# Fitting an antibody to the strands of a FeoA-like protein

The binder covers a patch of beta strands, with the adjoining loops and the start of a helix, on a ferrous iron transporter FeoA-like domain-containing protein from Bacillota. The binder is an antibody Fv, and its variants are each compared with the best design so far, the incumbent. Every structure and binding outcome here is computed rather than measured.

Target sequence: MEQTIKLSQGRIGNTYTVQKMELPINIEKRLEALGMTHGTSVLILNSKSRGVLIVKVRGTRFALGRNITENIQVGGTA

Starting Fv: VH: QVQLVQSGAEVKKPGASVKVSCKASGYTFTSHDIHWVRQAPGQGLEWMGWIEIKNEVTNYAQKVQGRVTMTADTSTSTAYMDLRSLRSDDTAVYYCARGVEGIGLDVWGQGTTVTVSS VL: DIVMTQTPLSLSVTPGQPASISCKSSQSLVDSDGVSLLYWYLQKPGQPPQLLIYEASNRFSGVPDRFSGSGSGTDFTLKISRVEAEDVGIYYCMQNRLLSATFGQGTKVEIK

The predicted pose of the binder on its target:
């Protein structure tokens, strides 16, 4: 059985796979424009505060706030 | 001793750009963020954005989004804030400040006065 | 954006008397570990701001113990138990819970 966690629970240095996003449609569209879609790899580069993550997606580095990272389910593979 | 030293005062015309520097010393530059905060004459503090130095990831205040670029040069331990398409209401003192996770903006630069007038 | 509202905007205090400044946020500032990401700064005349209180109630290094912060969630207070001449200036609260930080409008503290 595949386990999922919230992206906010991810560890620095690990890569996760996007499974599901439960966000307002305008926010999901903006994340999709940045390359975050189902099946996309997300590498956690750093943390600014709890749940505020610096990530790398498809070669692009950007920050995600806690209100976003708590609502993205990712695969538990490192 | 942790210190942030900023570049000198600038006088600009509307439509020009300004680039303010912030040289850090006394700590590992890549370990913390640099925030930029401005203060128009007689007004309160206005946060402009931050740069996470290690990965050079930025986040800008909505009001200046599209006109501001924050960068860093790790070889000189210097952060930069470039503000373009200047308007008279961009007249302010611009501060850089070190952002430390769990602590806040613990060390501030001396400020750089930018005056925009025709 | 989280809106930070300070009251009062100006305060005139007799030396040696207490002062109290309120800061209210439009959203909870509590992170996942129960810590309120609320900060207090003092800007003395002609100086850059300086950090006083971090995470609602912790005094920053070198800050006198007459300064104390309290509150949680959306309602926060900075207290000065006995105001001294060197405490004059403008006090700002700041949130740093989300990607964007925001400051309150500032509270000017003067000696009467």
């Amino acid at each position: 059985m595949e386990q999922t966690i919230k992206l906010s629970q991810g560890r620095i240095g690990n890569t996760y796979t996007v499974q599901k996003m439960e966000l307002p449609i305008n926010i999901e569209k903006r994340l999709e424009a940045l390359g975050m879609t189902h099946g996309t790899s997300v590498l956690i580069l750093n943390s600014k505060s709890r749940g505020v993550l610096i990530v790398k997606v498809r070669g692009t580095r950007f920050a995600l706030g806690r209100n976003i990272t708590e609502n993205i389910q990712v695969g538990g593979t490192a | 001793q942790v210190q942030l030293v900023q570049s000198g005062a600038e006088v600009k015309k509307p439509g020009a750009s300004v680039k303010v520097s912030c040289k850090a010393s006394g700590y590992t530059f890549t370990s913390h963020d640099i925030h930029w905060v401005r203060q128009a004459p007689g007004q309160g503090l206005e946060w402009m954005g931050w740069i996470e130095i290690k990965n050079e990831v930025t986040n800008y205040a909505q009001k200046v989004q599209g006109r501001v670029t924050m960068t860093a040069d790790t070889s000189t331990s210097t952060a930069y804030m470039d503000l373009r398409s200047l308007r008279s209401d961009d007249t302010a003192v611009y501060y850089c400040a070190r952002g430390v996770e769990g602590i806040g903006l613990d060390v501030w630069g001396q400020g750089t006065t930018v005056t925009v007038s025709s | 954006d989280i809106v930070m509202t300070q009251t009062p905007l100006s305060l005139s205090v007799t030396p040696g008397q207490p002062a109290s400044i309120s800061c209210k946020s439009s959203q909870s500032l509590v992170d996942s570990d129960g810590v309120s990401l609320l900060y207090w700064y003092l800007q003395k005349p002609g100086q850059p701001p300086q950090l006083l209180i971090y995470e609602a109630s912790n005094r920053f290094s070198g800050v006198p113990d007459r300064f104390s912060g309290s509150g949680s969630g959306t309602d926060f207070t900075l207290k000065i138990s006995r105001v001294e001449a060197e405490d004059v200036g403008i006090y700002y609260c700041m949130q740093n819970r989300l990607l964007s930080a925001t400051f309150g409008q500032g509270t000017k503290v003067e000696i009467k």

Heavy- and light-chain residues carry the prefixes H: and L:, while target residues have none. Numbering runs sequentially along each chain.

## Trial 1: L:Asp31

Serine in place of L:Asp31, in CDR-L1, leaves predicted binding about the same. The aspartate forms a salt bridge with Arg50, whereas serine only rests against it. Arg50 also picks up L:Val35, L:Leu37 and a salt bridge with L:Glu55, which may compensate. The starting design remains the incumbent.

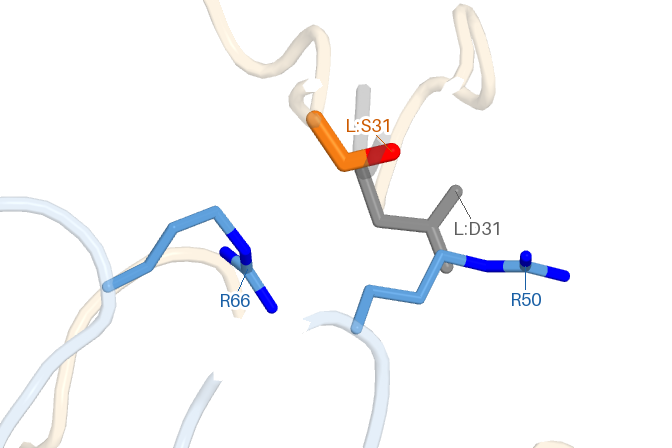
Serine in place of L:Asp31 near Arg50 and Arg66, with the old side chain gray, the new one orange and target residues blue. Each close-up shows one of several predicted models, with close polar atoms joined by dashes; some don't hold up in repeat predictions, and the text doesn't count them.

## Trial 2: H:Glu52 and L:Ser32

With leucine in place of H:Glu52 (CDR-H2) and glutamine in place of L:Ser32 (CDR-L1), the Fv is predicted to bind worse. In the incumbent, the glutamate hydrogen-bonds to Asn46 and lies against Ile54, while the serine only grazes Arg50 and Arg66. The variant has no reliable pose. Leucine's inability to keep that hydrogen bond is a plausible cause, though neither mutation is tested alone.

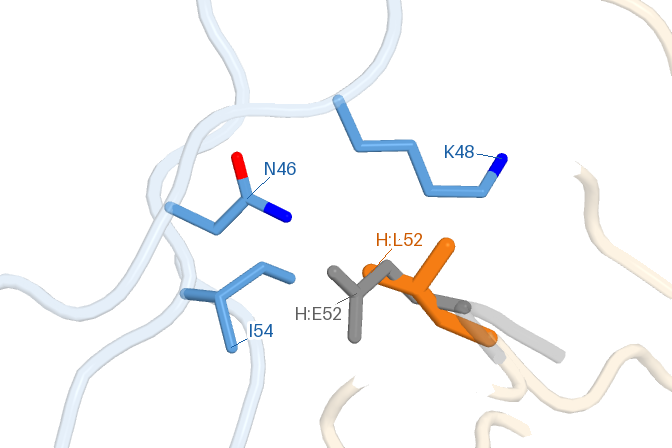
Leucine in place of H:Glu52, with Asn46, Lys48 and Ile54.

## Trial 3: H:Asn55 and L:Leu99

Serine in place of H:Asn55 (CDR-H2) plus asparagine in place of L:Leu99 (CDR-L3) gives a large predicted loss. H:Asn55 normally touches Leu45 and Ile54, and L:Leu99 covers Ala63, Leu64 and Gly65. The variant cannot be placed with confidence. Shortening one side chain and making the other polar probably leaves this hydrophobic surface poorly covered.

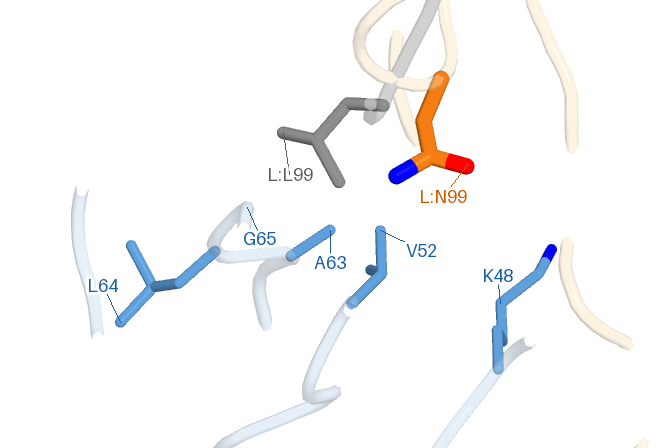
Asparagine in place of L:Leu99, with Val52, Ala63, Leu64 and Gly65.

## Trial 4: H:Glu52 and H:Glu101

Asparagine in place of H:Glu52 and tryptophan in place of H:Glu101 (CDR-H3) make the Fv far less likely to bind, by the model. The first glutamate contacts Asn46 and Ile54, and the second lies along Lys48 and Ser49. No dependable pose emerges for their replacements. Losing negative charge near Lys48 could hurt, as could the indole's bulk.

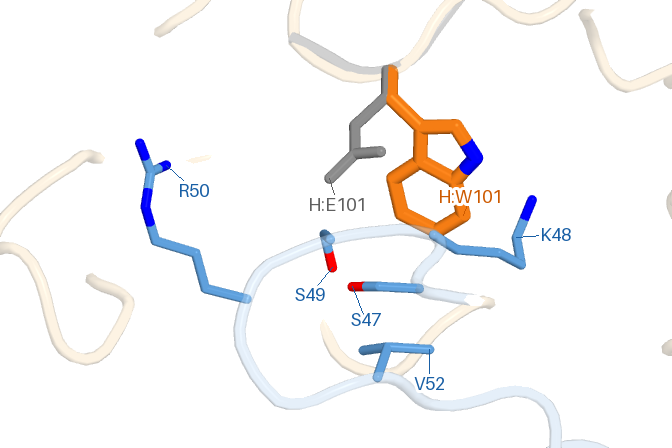
Tryptophan in place of H:Glu101, overlaid on the incumbent's pose beside Ser47, Lys48, Ser49 and Arg50.

## Trial 5: H:Gly99 and L:Asn58

Tryptophan in place of H:Gly99 (CDR-H3), together with lysine in place of L:Asn58 (CDR-L2), brings a predicted gain. Neither position touches the target consistently before or after, so the contacts do not explain the result. Both mutations enter the incumbent, with their separate contributions unknown.

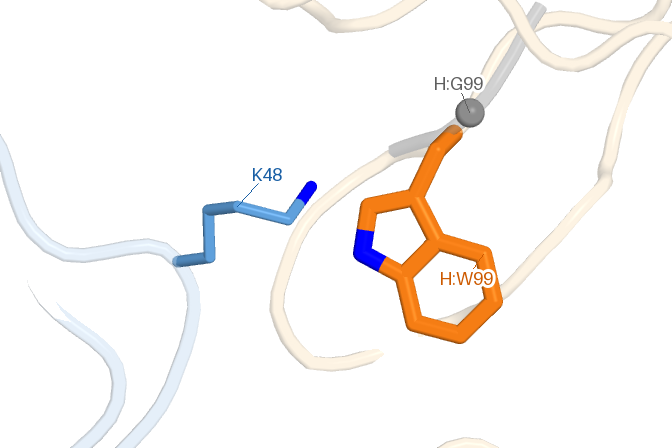
Tryptophan in place of H:Gly99, shown with Lys48.

## Trial 6: L:Asn96

With glutamate in place of L:Asn96, in CDR-L3, the Fv is predicted to bind better. The asparagine has no lasting target contact. Glutamate hydrogen-bonds to Ser49 and engages Arg66 through a salt bridge and a backbone hydrogen bond, so its extra reach and charge appear to suit this spot. Elsewhere, H:His35 gains a hydrogen bond to Lys48, while H:Glu101 loses one to the Ser49 backbone. The mutation is carried forward.

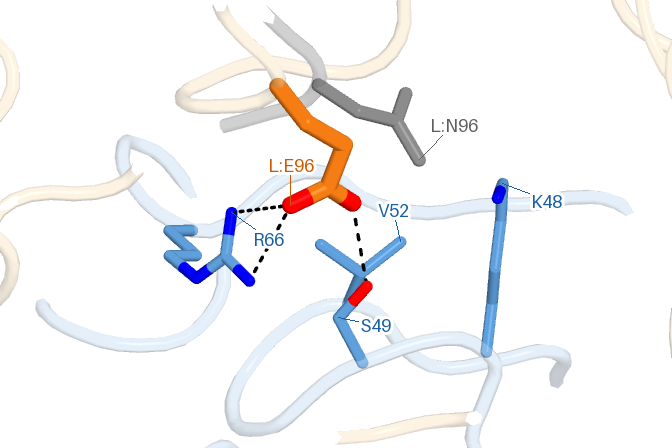
Glutamate in place of L:Asn96, with Lys48, Ser49, Val52 and Arg66.

## Trial 7: L:Ala101

Tyrosine in place of L:Ala101, in CDR-L3, produces a predicted loss. Neither residue makes steady contact with the target. However, H:Glu101 trades its hydrogen bond to Ser47 for one to the Ser49 backbone, and L:Ser32 loses contacts with Glu70. The larger ring may act indirectly by shifting neighbouring loops. The incumbent stands.

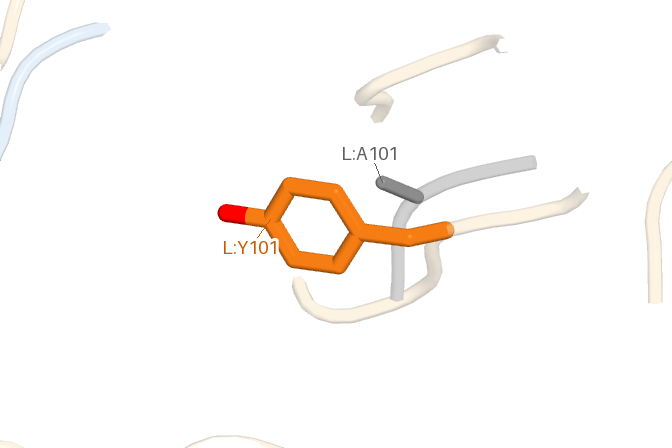
Tyrosine in place of L:Ala101, with no target residue near enough to draw.

## Trial 8: H:Glu52 and H:Glu101

A variant with glutamine in place of H:Glu52 and aspartate in place of H:Glu101 is predicted to bind far worse. In the incumbent, H:Glu52 meets Asn46 and Ile54, and H:Glu101 hydrogen-bonds to Ser47 and the Arg50 backbone. The mutations look conservative, one removing a charge and the other a methylene group, yet no trustworthy pose remains. Charge or reach may matter here.

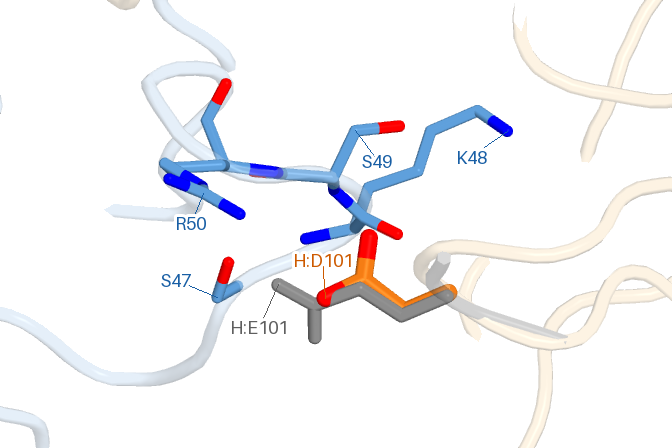
Aspartate in place of H:Glu101, overlaid on the incumbent's pose beside Ser47, Lys48, Ser49 and Arg50.

## Trial 9: L:Ser32

Histidine in place of L:Ser32 makes little difference to predicted binding. The serine hydrogen-bonds to Glu70 on the helix, whereas histidine simply leans on that residue. Those hydrogen bonds therefore seem dispensable, perhaps because water can satisfy Glu70 equally well. Serine stays.

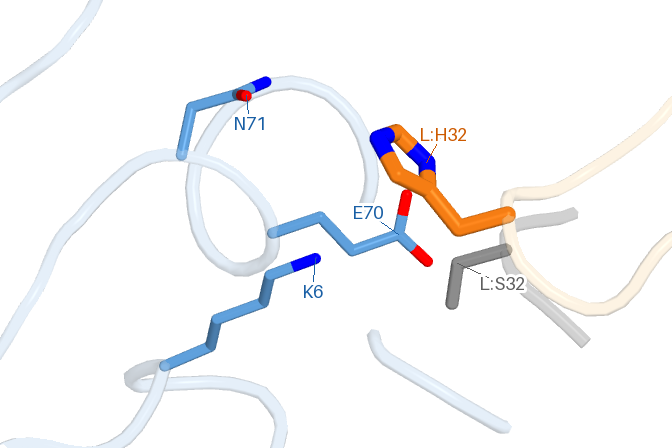
Histidine in place of L:Ser32, with Lys6, Glu70 and Asn71.

## Trial 10: H:His35 and L:Asp31

Aspartate in place of H:His35 (CDR-H1) and histidine in place of L:Asp31 cause a large predicted loss. The hydrogen bond from H:His35 to Lys48 disappears, as does one that H:Trp99 makes to the Lys48 backbone in the incumbent. L:His31 touches Arg50 and hydrogen-bonds to Arg66, where the aspartate only brushes Arg66 and Glu70.

Disruption around Lys48 looks the likelier cause, although the pairing prevents a firm assignment. An acid near a lysine sounds attractive, but this short one makes no steady contact.

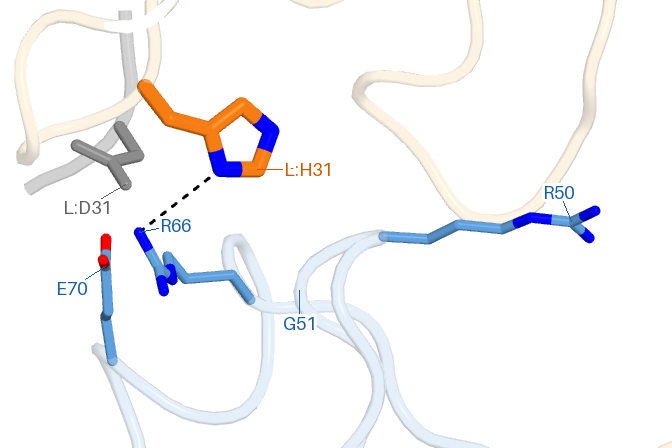
Histidine in place of L:Asp31, with Arg50, Gly51, Arg66 and Glu70.

## Trial 11: H:Asn55 and H:Glu101

Tyrosine in place of H:Asn55 with aspartate in place of H:Glu101 is about as likely to bind as the incumbent, by the model. Tyrosine keeps Leu45 and Ile54 and adds Arg61. Aspartate hydrogen-bonds to Ser49 instead of Ser47 and Arg50. Meanwhile, H:Asp33, H:His35 and H:Trp50 lose contacts with Lys48, so gains and losses may cancel.

Neither mutation is kept. Since H:Asp101 is tolerated here, suspicion for trial 8 shifts toward replacing H:Glu52.

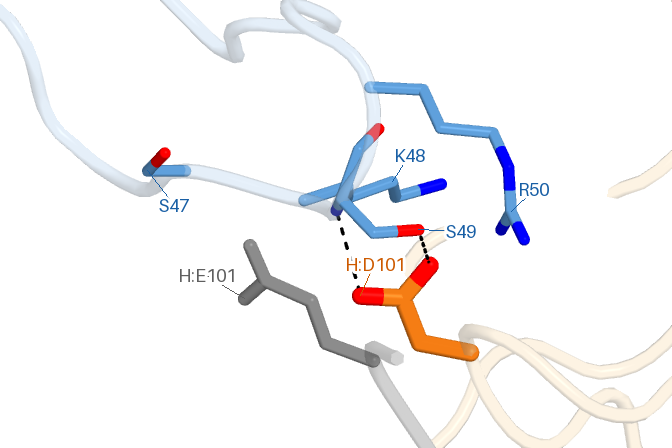
Aspartate in place of H:Glu101, with Ser47, Lys48, Ser49 and Arg50.

## Trial 12: L:Leu98

Aspartate in place of L:Leu98, in CDR-L3, leaves the prediction essentially level. Leucine rests against Asn67, while aspartate touches Gly65 and hydrogen-bonds to the Arg66 backbone. Hydrogen bonds from H:Glu101 to Arg50 and from L:Ser32 to Glu70 drop away. The exchange seems even, and the incumbent is retained.

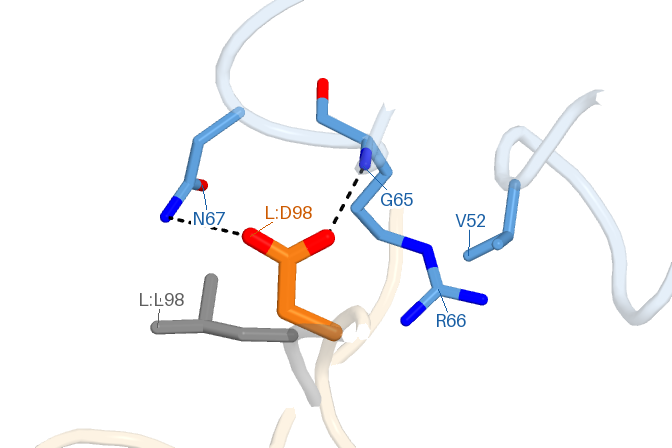
Aspartate in place of L:Leu98, with Val52, Gly65, Arg66 and Asn67.

## Trial 13: L:Ser32 and L:Glu96

Lysine in place of L:Ser32 and glutamine in place of L:Glu96 make binding less likely, by the model. Despite its complementary charge, lysine hardly reaches Glu70, the serine's partner. Glutamine loses the Ser49 hydrogen bond and only skims Arg66. Because position L:32 tolerates histidine, the missing salt bridge from L:Glu96 is the more plausible explanation.

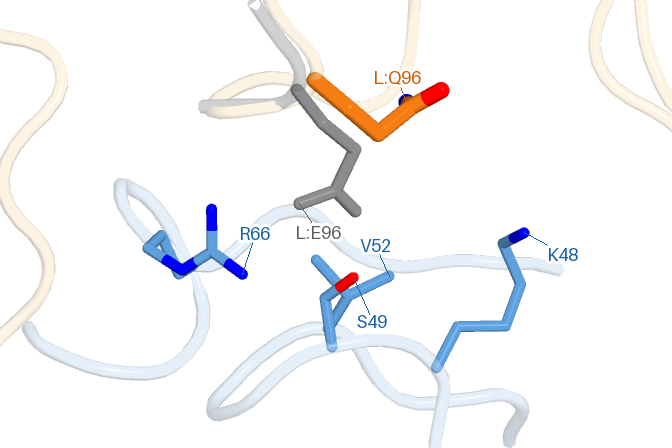
Glutamine in place of L:Glu96, with Lys48, Ser49, Val52 and Arg66.

## Trial 14: L:Leu98 and L:Ala101

Combining aspartate in place of L:Leu98 with tyrosine in place of L:Ala101 yields a predicted gain. Unlike alanine, the tyrosine now lies against Lys48, while the aspartate keeps only a trace of leucine's contact with Asn67.

On this same incumbent, the aspartate alone is neutral and the tyrosine alone is a predicted loss, so the benefit belongs to the pair. Perhaps the aspartate lets CDR-L3 settle where the ring can reach the lysine. Both join the incumbent.

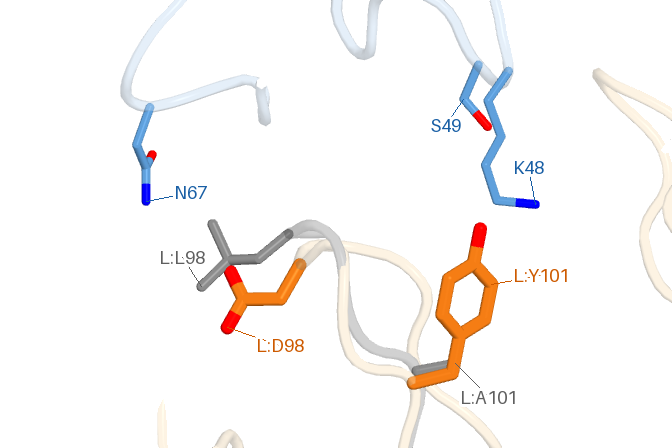
Aspartate in place of L:Leu98 and tyrosine in place of L:Ala101, with Lys48, Ser49 and Asn67.

## Trial 15: H:Glu101 and L:Leu37

With glutamine in place of H:Glu101 and valine in place of L:Leu37 (CDR-L1), predicted binding is roughly unchanged. Glutamine preserves the hydrogen bond to Ser47 and the contacts with Lys48 and Ser49, suggesting that charge is optional here. The shorter valine largely gives up leucine's contact with Arg66. Neither is adopted.

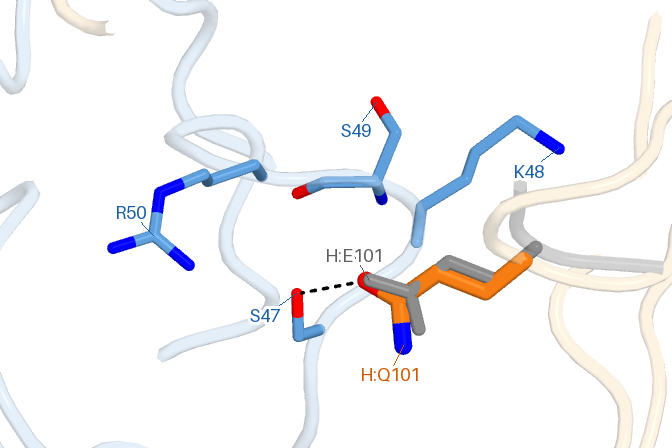
Glutamine in place of H:Glu101, with Ser47, Lys48, Ser49 and Arg50.

## Trial 16: H:Asn55 and L:Glu96

Given tyrosine in place of H:Asn55 and asparagine in place of L:Glu96, the Fv is predicted to bind worse. Tyrosine keeps Leu45 but exchanges Ile54 for Arg61. Asparagine loses Arg66 and scarcely meets Ser49, and heavy-chain contacts with Lys48 and Asn46 thin out. This largely reverses trial 6, pointing to the loss of the glutamate. The incumbent holds.

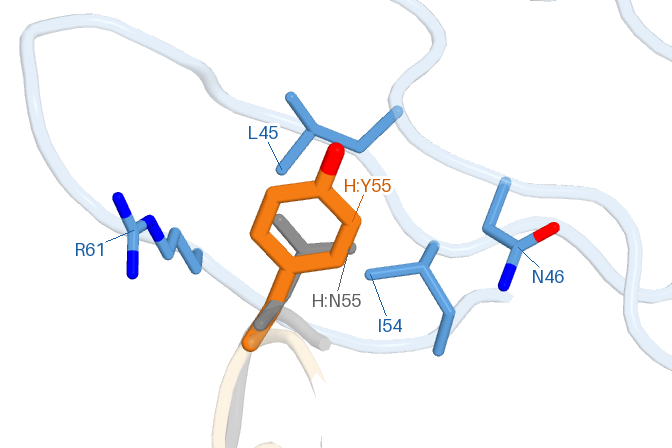
Tyrosine in place of H:Asn55, with Leu45, Asn46, Ile54 and Arg61.

## What this target wants from a binder

The best design is that of trial 14, which is predicted to bind far better than the start and has a confidently modelled interface. It carries H:Trp99, L:Lys58, L:Glu96, L:Asp98 and L:Tyr101.

Final Fv: VH: QVQLVQSGAEVKKPGASVKVSCKASGYTFTSHDIHWVRQAPGQGLEWMGWIEIKNEVTNYAQKVQGRVTMTADTSTSTAYMDLRSLRSDDTAVYYCARWVEGIGLDVWGQGTTVTVSS VL: DIVMTQTPLSLSVTPGQPASISCKSSQSLVDSDGVSLLYWYLQKPGQPPQLLIYEASKRFSGVPDRFSGSGSGTDFTLKISRVEAEDVGIYYCMQERDLSYTFGQGTKVEIK

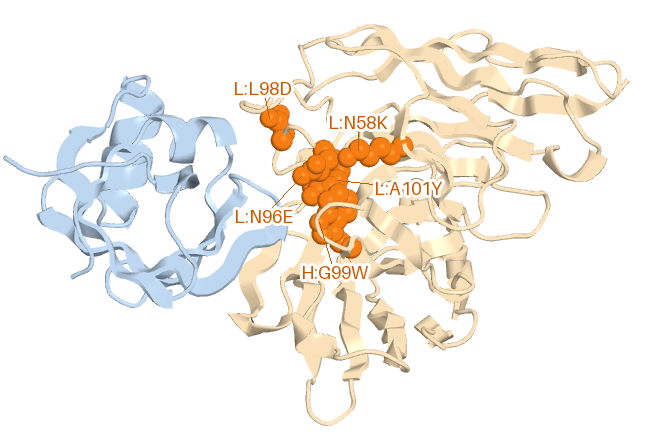
The final complex, with the target pale blue, the binder pale orange and side chains that differ from the start as orange spheres.

The predictions favor a binder that surrounds Lys48, with a salt bridge from H:Asp33, a hydrogen bond from H:His35, and the rings of H:Trp50 and L:Tyr101 alongside. H:Trp99 bonds to its backbone. They also favor glutamate at L:96 to reach Ser49 and Arg66, and the best design keeps L:Asp33 paired with Arg50.

Across the strands, the preferred arrangement has H:Glu52 at Asn46, with hydrophobic H:Val57 and L:Leu99 around Ala63. Position H:101 appears to accept several polar side chains that can hydrogen-bond to Ser47 or Ser49, and L:31 and L:32 allow some variation.

The predictions argue against neutral amides at L:96 and against L:Tyr101 without L:Asp98. Replacing H:Glu52, H:His35 or L:Leu99 also looks risky, although that evidence comes entirely from paired mutations.